The binder covers a patch of its target made of one face of a helix, the loop that follows it, a neighbouring strand and another loop on the far side. The surface is largely hydrophobic, with several glutamates and an arginine among the nonpolar side chains. The target is TrbB from Pasteurellaceae, a thiol-disulfide isomerase for pilin assembly in type-F conjugative transfer, and the partner is a helical minibinder of 65 residues. All structures and binding effects here are computed predictions, not measurements.

Target sequence: MKKYIVLFGLFFSQIVAASSTLDQIRQLEAHKNSNAPAKTGEINRQAQTKKVRNYIHLSNGKQMDISDWQIVHFMSSTCSYCRQFNPVLKNITDTIKMPVFTYSFDGIGDDDFPNAIPVNKAILDAFFAELPQATPTDFLVNVNTLETLPLSQGALSYESFLQRLDEVFVIIDNMRNEGILKR

Starting binder: SLEKKMDKYMEEEGGPLVSKYTERYMKRLTKKIEKKMKERGIKDEDKVFNLLKMIFKLFMDFENN

The two are predicted to dock like this:
Amino acid sequence: MKKYIVLFGLFFSQIVAASSTLDQIRQLEAHKNSNAPAKTGEINRQAQTKKVRNYIHLSNGKQMDISDWQIVHFMSSTCSYCRQFNPVLKNITDTIKMPVFTYSFDGIGDDDFPNAIPVNKAILDAFFAELPQATPTDFLVNVNTLETLPLSQGALSYESFLQRLDEVFVIIDNMRNEGILKR
Amino acid sequence: SLEKKMDKYMEEEGGPLVSKYTERYMKRLTKKIEKKMKERGIKDEDKVFNLLKMIFKLFMDFENN
């Protein structure tokens, strides 16, 4: 008989603890937006209009607002699978304008993610409490609700990662339509 | 119940391949969703069960690549 321990409650607390880490990610995004002075004149013109939400077209024929979703990417500079996958991840996420926040187990980035942040205890507890610390590993995270879904491990091809991302978003959209997830 | 359906499904479809992480995550998620179904009057249990099965497949594909 399997016993549910306080650890299951701690998993949701780990999502809340990841909120302090996601607050760091959110602060970095806000800082980047406020510190883009070279385009201030053009940004001021856009600030007079409503912010444009980021939509993607799903395989189920629907459009989904992905503006609140980001990828948390775990790598190491010596990881051969990361060298294969990082160009794929960067290309796709740049194309759909999805932010990628990168952590590195050795604290060193690469050409695709040069600003990778060293992992820390809070991040490892949030994402790898019961998972092997493998690279590359990617999670899809909602910055407002802090909901976290596994996205991929290992070096997926361009088409496989696109398909995976679509599958995850179709599931999220279906859960929202059933009233299970908040908007 | 939805919890019993999911426990049976995970055992039948994954068996020993179901990690501790996946099992714990799916059990917590199913309980949360079943509670929300009761609170919000959601009655389409089959559709919710199908969504939970899709999430379980996500986790299995994630861990067993």

The binder presents its second and third helices. Helix 3 runs along the target's helix, past Met175, Ile171 and Arg164, and reaches the strand at Pro150 to Gln153. Helix 2 spans the target's two loops, from Glu130 to Ile180. Residues numbered above 65 always belong to the target, and lower numbers are the binder's unless marked otherwise. Each round is built on and compared with the working design, meaning the best variant so far.

Round 1 makes the change F59M in helix 3. With it in place, the target is predicted to be engaged far better than by the starting design. Phe59 rests against the target's Pro150, and Met59 does the same. The difference appears in helix 2, where Tyr21 and Tyr25 now also reach Pro150 and Lys36 forms a salt bridge with Glu147. A slimmer, flexible side chain may let that helix settle closer to the strand than a rigid ring allows. This becomes the working design.

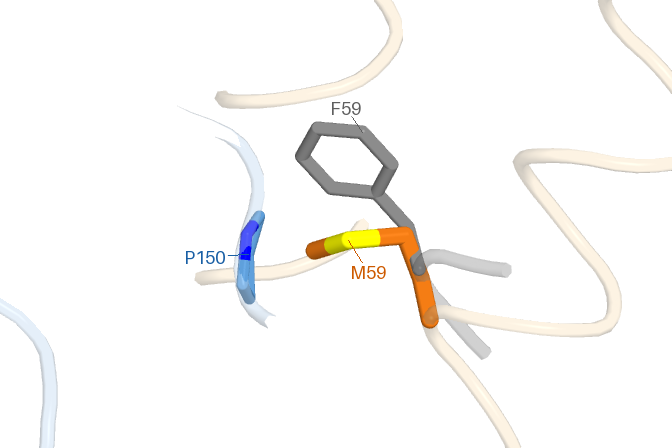
F59M beside the target's Pro150, with the old side chain in gray, the new one in orange and the target in blue. The close-ups each come from a single predicted structure, whose polar contacts are dashed; the text counts only contacts that most of the models share.

Round 2 brings L51I/I55M, both in helix 3, and the computed effect on binding is strongly positive. Ile51 keeps the leucine's contacts with Asn174 and Met175 on the target's helix and adds Glu178. Met55 stays on Ile171 but exchanges Met175 for Leu149. The binder also shifts, gaining a salt bridge from Lys32 to Glu147 and losing one from Lys47 to Glu178. Both positions remain hydrophobic, so a better fit of shape is the likely explanation, though neither change can be credited alone. Both are carried forward.

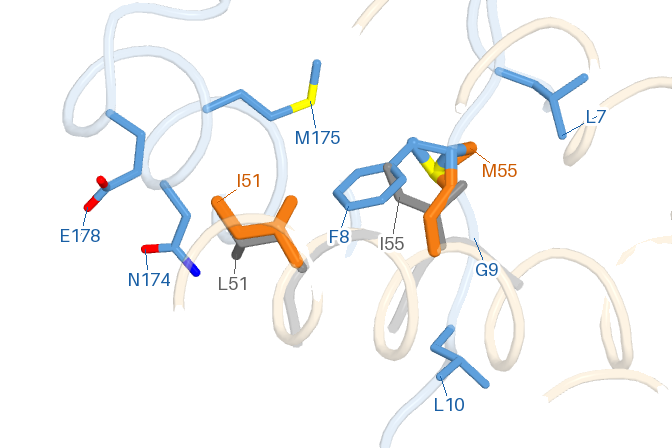
L51I/I55M with the target's Asn174, Met175 and Glu178, and its segment from Leu7 to Leu10.

Round 3 combines K32L in helix 2 with D61S/F62I/E63D at the end of helix 3. If tested, this variant is expected to come out ahead of the working design. Ile62 lies on the target's strand from Pro150 to Gln153, as the phenylalanine does, but lets go of Leu131. Ser61 hydrogen-bonds to Arg164, which Asp61 by this stage only grazes. Leu32 gives up the salt bridge to Glu147, and Asp63 finds no lasting partner where Glu63 touches Leu131.

The binder moves again: Tyr21 trades Pro150 for Pro132, and Tyr25 and Arg28 settle against Glu130. Arg24 loses its salt bridge to that glutamate, and Tyr25 its hydrogen bond to the Thr148 backbone. The gain cannot be divided among the four changes, and all enter the working design.

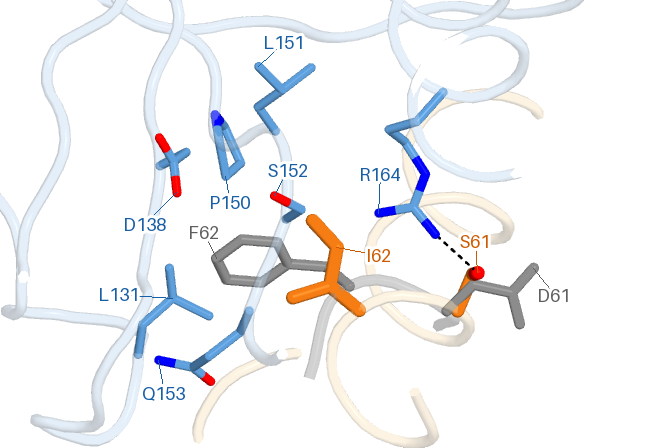
D61S/F62I with the target's Leu131, Pro150 to Gln153 and Arg164.

Round 4 introduces L32H in helix 2, and the predicted verdict for binding is essentially no change. Leu32 only brushes the target's Phe12, whereas the histidine lies against the target's Leu7, Leu10 and Phe11, and Arg28 also picks up the target's Leu10. These added contacts bring no evident benefit, which suggests that the target's N-terminal segment offers little dependable grip. Leu32 stays.

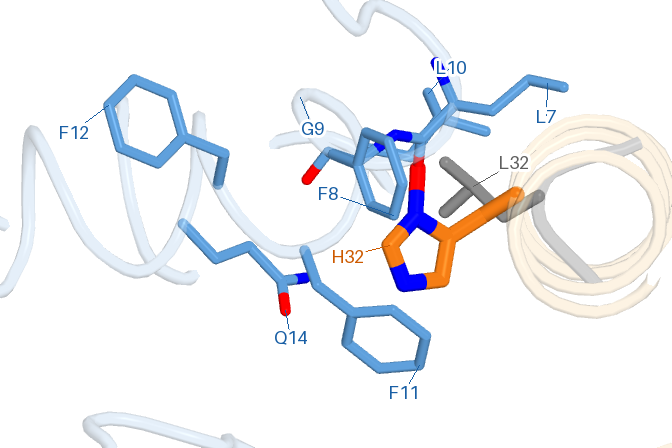
L32H among the target's N-terminal residues, including Leu7, Leu10, Phe11 and Phe12.

In round 5 the binder takes on S61Q, and its modelled engagement with the target is preserved. The serine's hydrogen bond to Arg164 gives way to glancing contacts between the glutamine and the target's Arg164 and Glu167. That bond near the end of helix 3 therefore seems dispensable. The working design keeps Ser61.

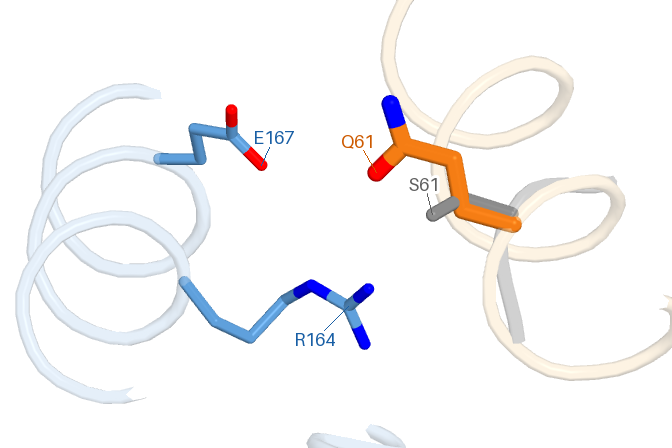
S61Q next to the target's Arg164 and Glu167.

Round 6 tries L29Y in helix 2. With it in place, the target is predicted to be engaged about as well as by the working design. Leu29 has no persistent contact, while the tyrosine reaches the target's Met175 and hydrogen-bonds to Glu147. The binder shifts, so that Lys36 leaves the Ile180 backbone for a salt bridge with Glu147, and Arg40 comes up against the similarly charged Lys182. Gains and costs may simply cancel, and the change is not kept.

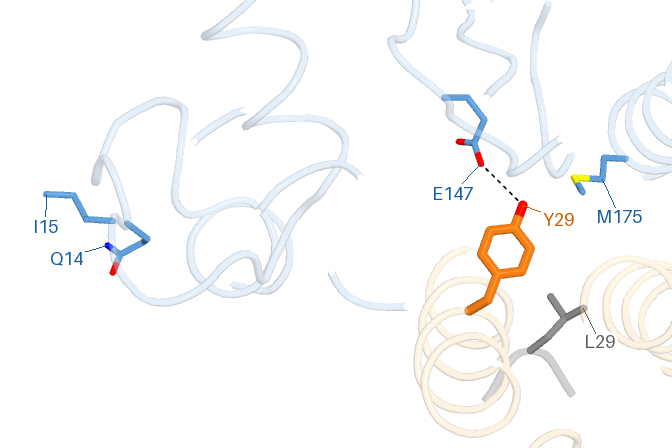
L29Y with the target's Gln14, Ile15, Glu147 and Met175.

Round 7 pairs Y25R/L29F in helix 2, and the computed effect on binding is negative. Tyr25 spans the target's Glu130 and Pro150. The arginine keeps Glu130 and finds the target's Phe11 and Leu131, but leaves the proline, while Phe29 reaches the target's Phe8 and Met175. Elsewhere Met54 gains Val170 and Asn65 gains Leu156, but Met55 loses Met175 and Lys36 its bond to Ile180. Since position 29 tolerates a ring in round 6, suspicion falls on removing Tyr25, although the pair does not isolate it. Neither change is retained.

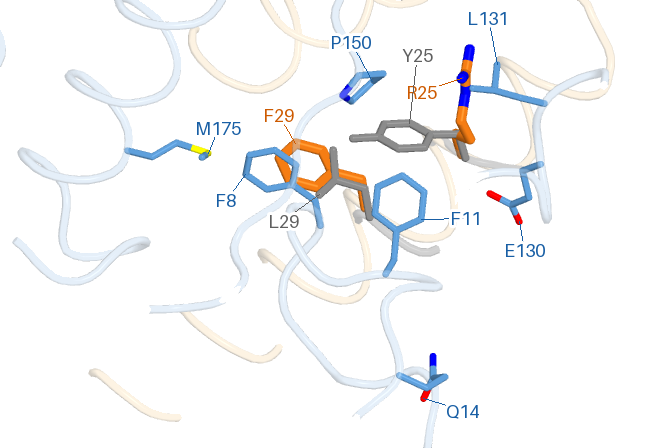
Y25R/L29F with target residues including Phe8, Phe11, Glu130, Leu131, Pro150 and Met175.

Round 8 is M55V, in the middle of helix 3. If tested, it is expected to come out level with the working design. Met55 touches both Ile171 and Met175 of the target, and the shorter valine holds only Ile171. In this setting a modest hydrophobic side chain appears to be enough. Met55 remains.

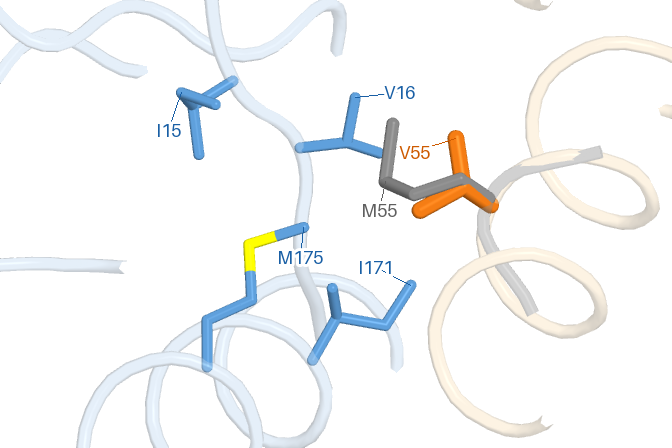
M55V with the target's Ile15, Val16, Ile171 and Met175.

Round 9 introduces R28K in helix 2, and the modelled verdict for binding is no real change. Arg28 lies along the target's Glu130 and forms a salt bridge with it. Lysine keeps the charge pair without the packing, so the broad guanidinium group seems to add little of its own. Arg28 stays.

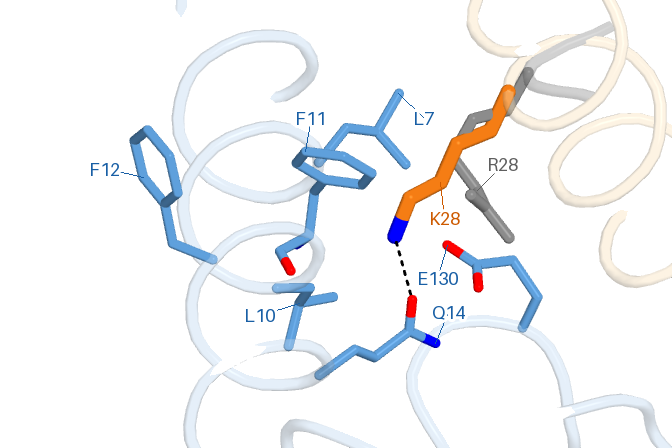
R28K with the target's Glu130 and several of its N-terminal residues.

In round 10 the binder takes on R28N, and its engagement is predicted to be preserved. Asparagine replaces the salt bridge to the target's Glu130 with a neutral hydrogen bond, and Lys36 loses its bond to the Ile180 backbone. Even the positive charge at position 28 thus looks optional, perhaps because water competes well for such a pair. The working design is unchanged.

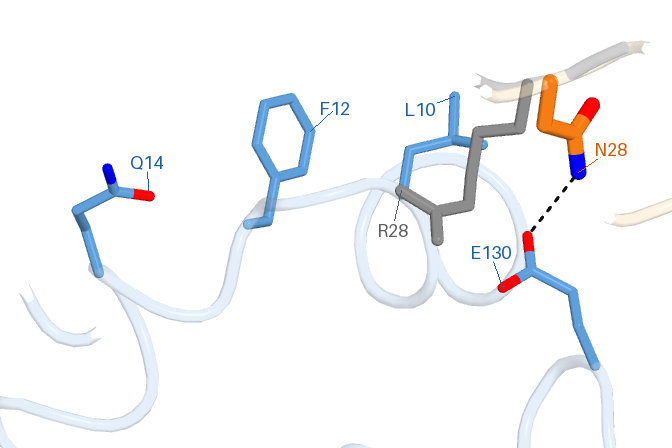
R28N with the target's Leu10, Phe12, Gln14 and Glu130.

Round 11 makes R40S/D44E, at the end of helix 2 and in the following loop. With these in place, the target is computed to be engaged about as well as before. Ser40 lacks the arginine's hydrogen bonds to the backbone of the target's Gly179 and Ile180. Ile42 also leaves Ile180, and Lys36 now leans on that residue instead of bonding to it. Asp44 sits near the like-charged Glu178, which Glu44 only skims. Either eased repulsion offsets the losses or this edge contributes little. The pair is set aside.

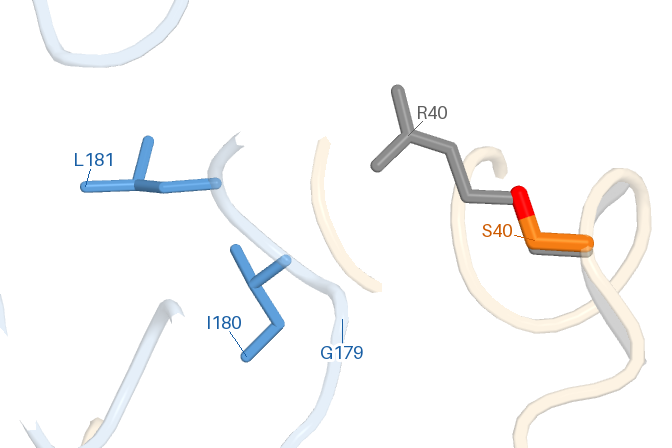
R40S beside the target's Gly179, Ile180 and Leu181.

Round 12 brings Y25H/D44Y, in helix 2 and the loop, and the predicted effect on binding is strongly negative. His25 stays against the target's Glu130 and even hydrogen-bonds to it, but no longer reaches Pro150. Tyr44 removes the negative charge near Glu178 and makes little contact in its place. As in round 7, a setback accompanies the loss of the ring on Pro150, and aromatic rings generally sit well on proline. That points to Tyr25 again, though a cost from Tyr44 cannot be excluded. Both changes are dropped.

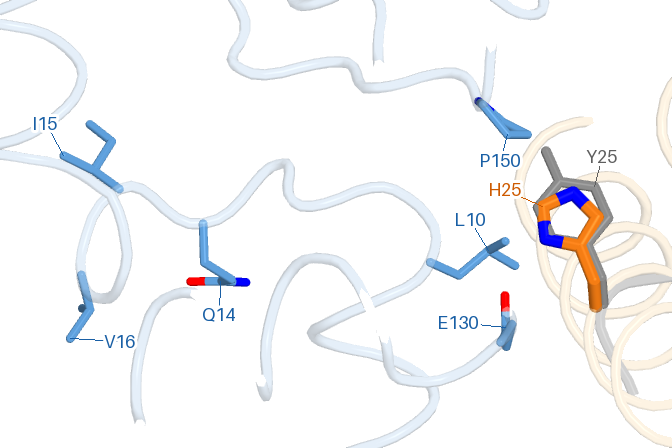
Y25H with the target's Glu130, Pro150 and several of its N-terminal residues.

Round 13 spreads Y21L/I33E/M54R/L58M over both contacting helices. If tested, the variant is expected to fall far behind the working design. Beforehand, Tyr21 covers the target's Glu130 to Pro132, Ile33 meets Ile180, Met54 meets Ile171 and Leu58 lies along Arg164. Afterwards the binder cannot be placed with confidence, so there are no new contacts to interpret. Putting charges opposite two isoleucines is a plausible cause, but any of the four changes could contribute. None is kept.

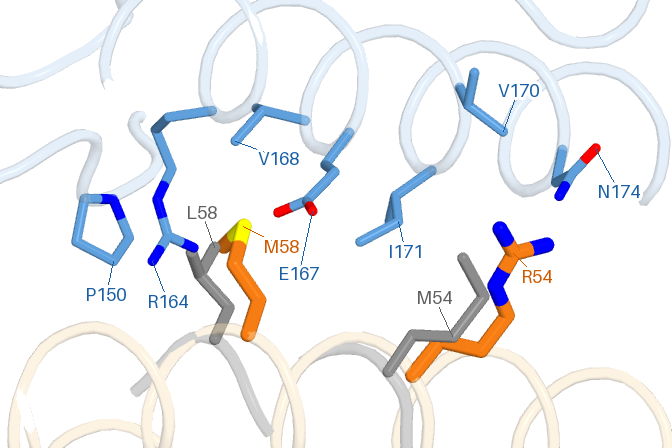
M54R/L58M with the target's Pro150 and helix residues including Arg164, Ile171 and Asn174.

Round 14 introduces L29A/M54Q, one in each of those helices, and the computed verdict for binding is no appreciable change. Ala29, like the leucine, has no regular partner. Gln54 still lies against the target's Ile171 and adds a hydrogen bond to Asn174, while Met55 slips off Ile171. Position 54 apparently accepts a neutral polar side chain of about methionine's length. The working design stays as it is.

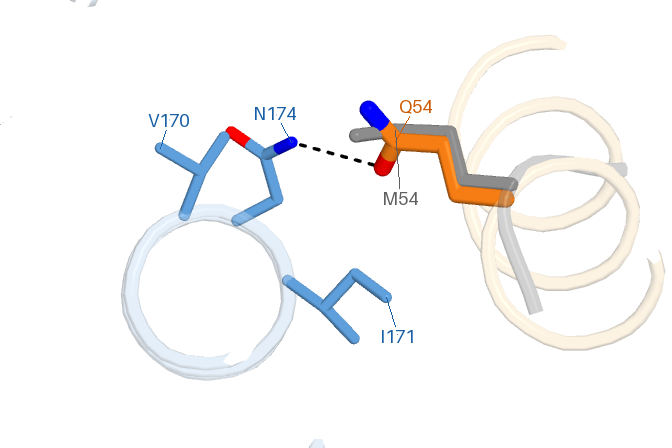
M54Q against the target's Val170, Ile171 and Asn174.

In round 15 the binder takes on I62R, near the end of helix 3, and its engagement is predicted to be severely impaired. Ile62 covers the target's strand from Pro150 to Gln153. Of that stretch the arginine keeps only Ser152, touching Leu131 as well and bringing its charge close to Arg164. Met55 also moves from Met175 to Pro150. Lost packing and charge repulsion probably act together, and Ile62 is retained.

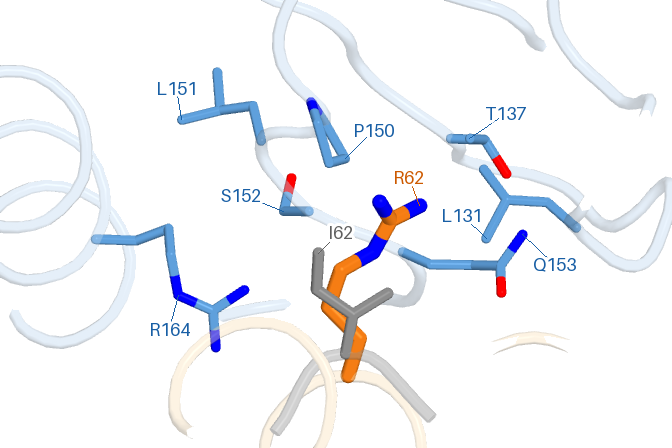
I62R with the target's Leu131, Pro150 to Gln153 and Arg164.

Round 16 tries I62Y. With it in place, the target is modelled as far less well engaged than by the working design. The contacts do not readily explain this, since the tyrosine keeps all the isoleucine's partners, adds the target's Leu131 and hydrogen-bonds to the backbone of Leu151 and Ser152. However, Met55 again leaves Met175 for Pro150, Met54 picks up Val170, and Lys36 loses its bond to Ile180. The larger side chain may disturb how helix 3 sits, or its hydroxyl may be costly to take out of water. Ile62 stays.

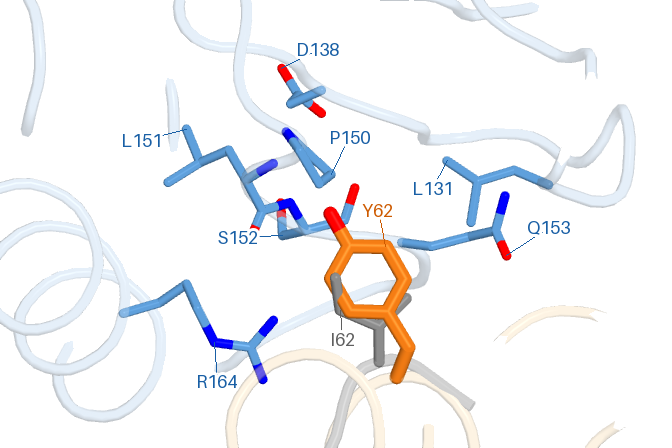
I62Y with the target's Leu131, Asp138, Pro150 to Gln153 and Arg164.

The best design overall is the one from round 3, carrying K32L/L51I/I55M/F59M/D61S/F62I/E63D. It is predicted to bind far better than the start, and its interface is modelled with confidence.

Final binder: SLEKKMDKYMEEEGGPLVSKYTERYMKRLTKLIEKKMKERGIKDEDKVFNILKMMFKLMMSIDNN

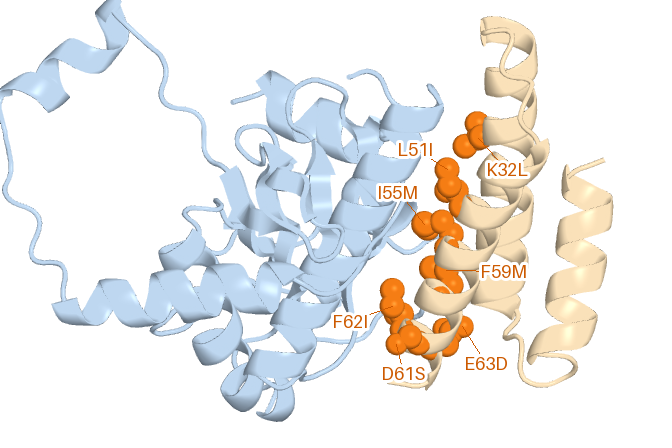
The whole final complex, with the target in pale blue, the binder in pale orange and the side chains that differ from the start as orange spheres.

The predictions favor a row of nonaromatic hydrophobic side chains on helix 3: Ile51 and Met55 against the target's helix around Ile171 and Met175, Met59 on Pro150, and Ile62 along the strand. The clearest single preferences are methionine over phenylalanine at 59 and isoleucine over arginine or tyrosine at 62, while valine also serves at 55. On helix 2 they favor keeping Tyr25 across Glu130 and Pro150, although that rests on paired changes. Tyr21, Ile33 and Leu58 are sensible to keep, but their individual worth is untested.

There is more freedom at binder positions 29, 32, 40 and 61. Position 28 accepts arginine, lysine or asparagine as a partner for Glu130, and position 54 accepts methionine or glutamine. The predictions argue against a charged or bulky polar residue at 62, against giving up the ring at 25 and, more tentatively, against placing charges opposite the target's Ile171 and Ile180.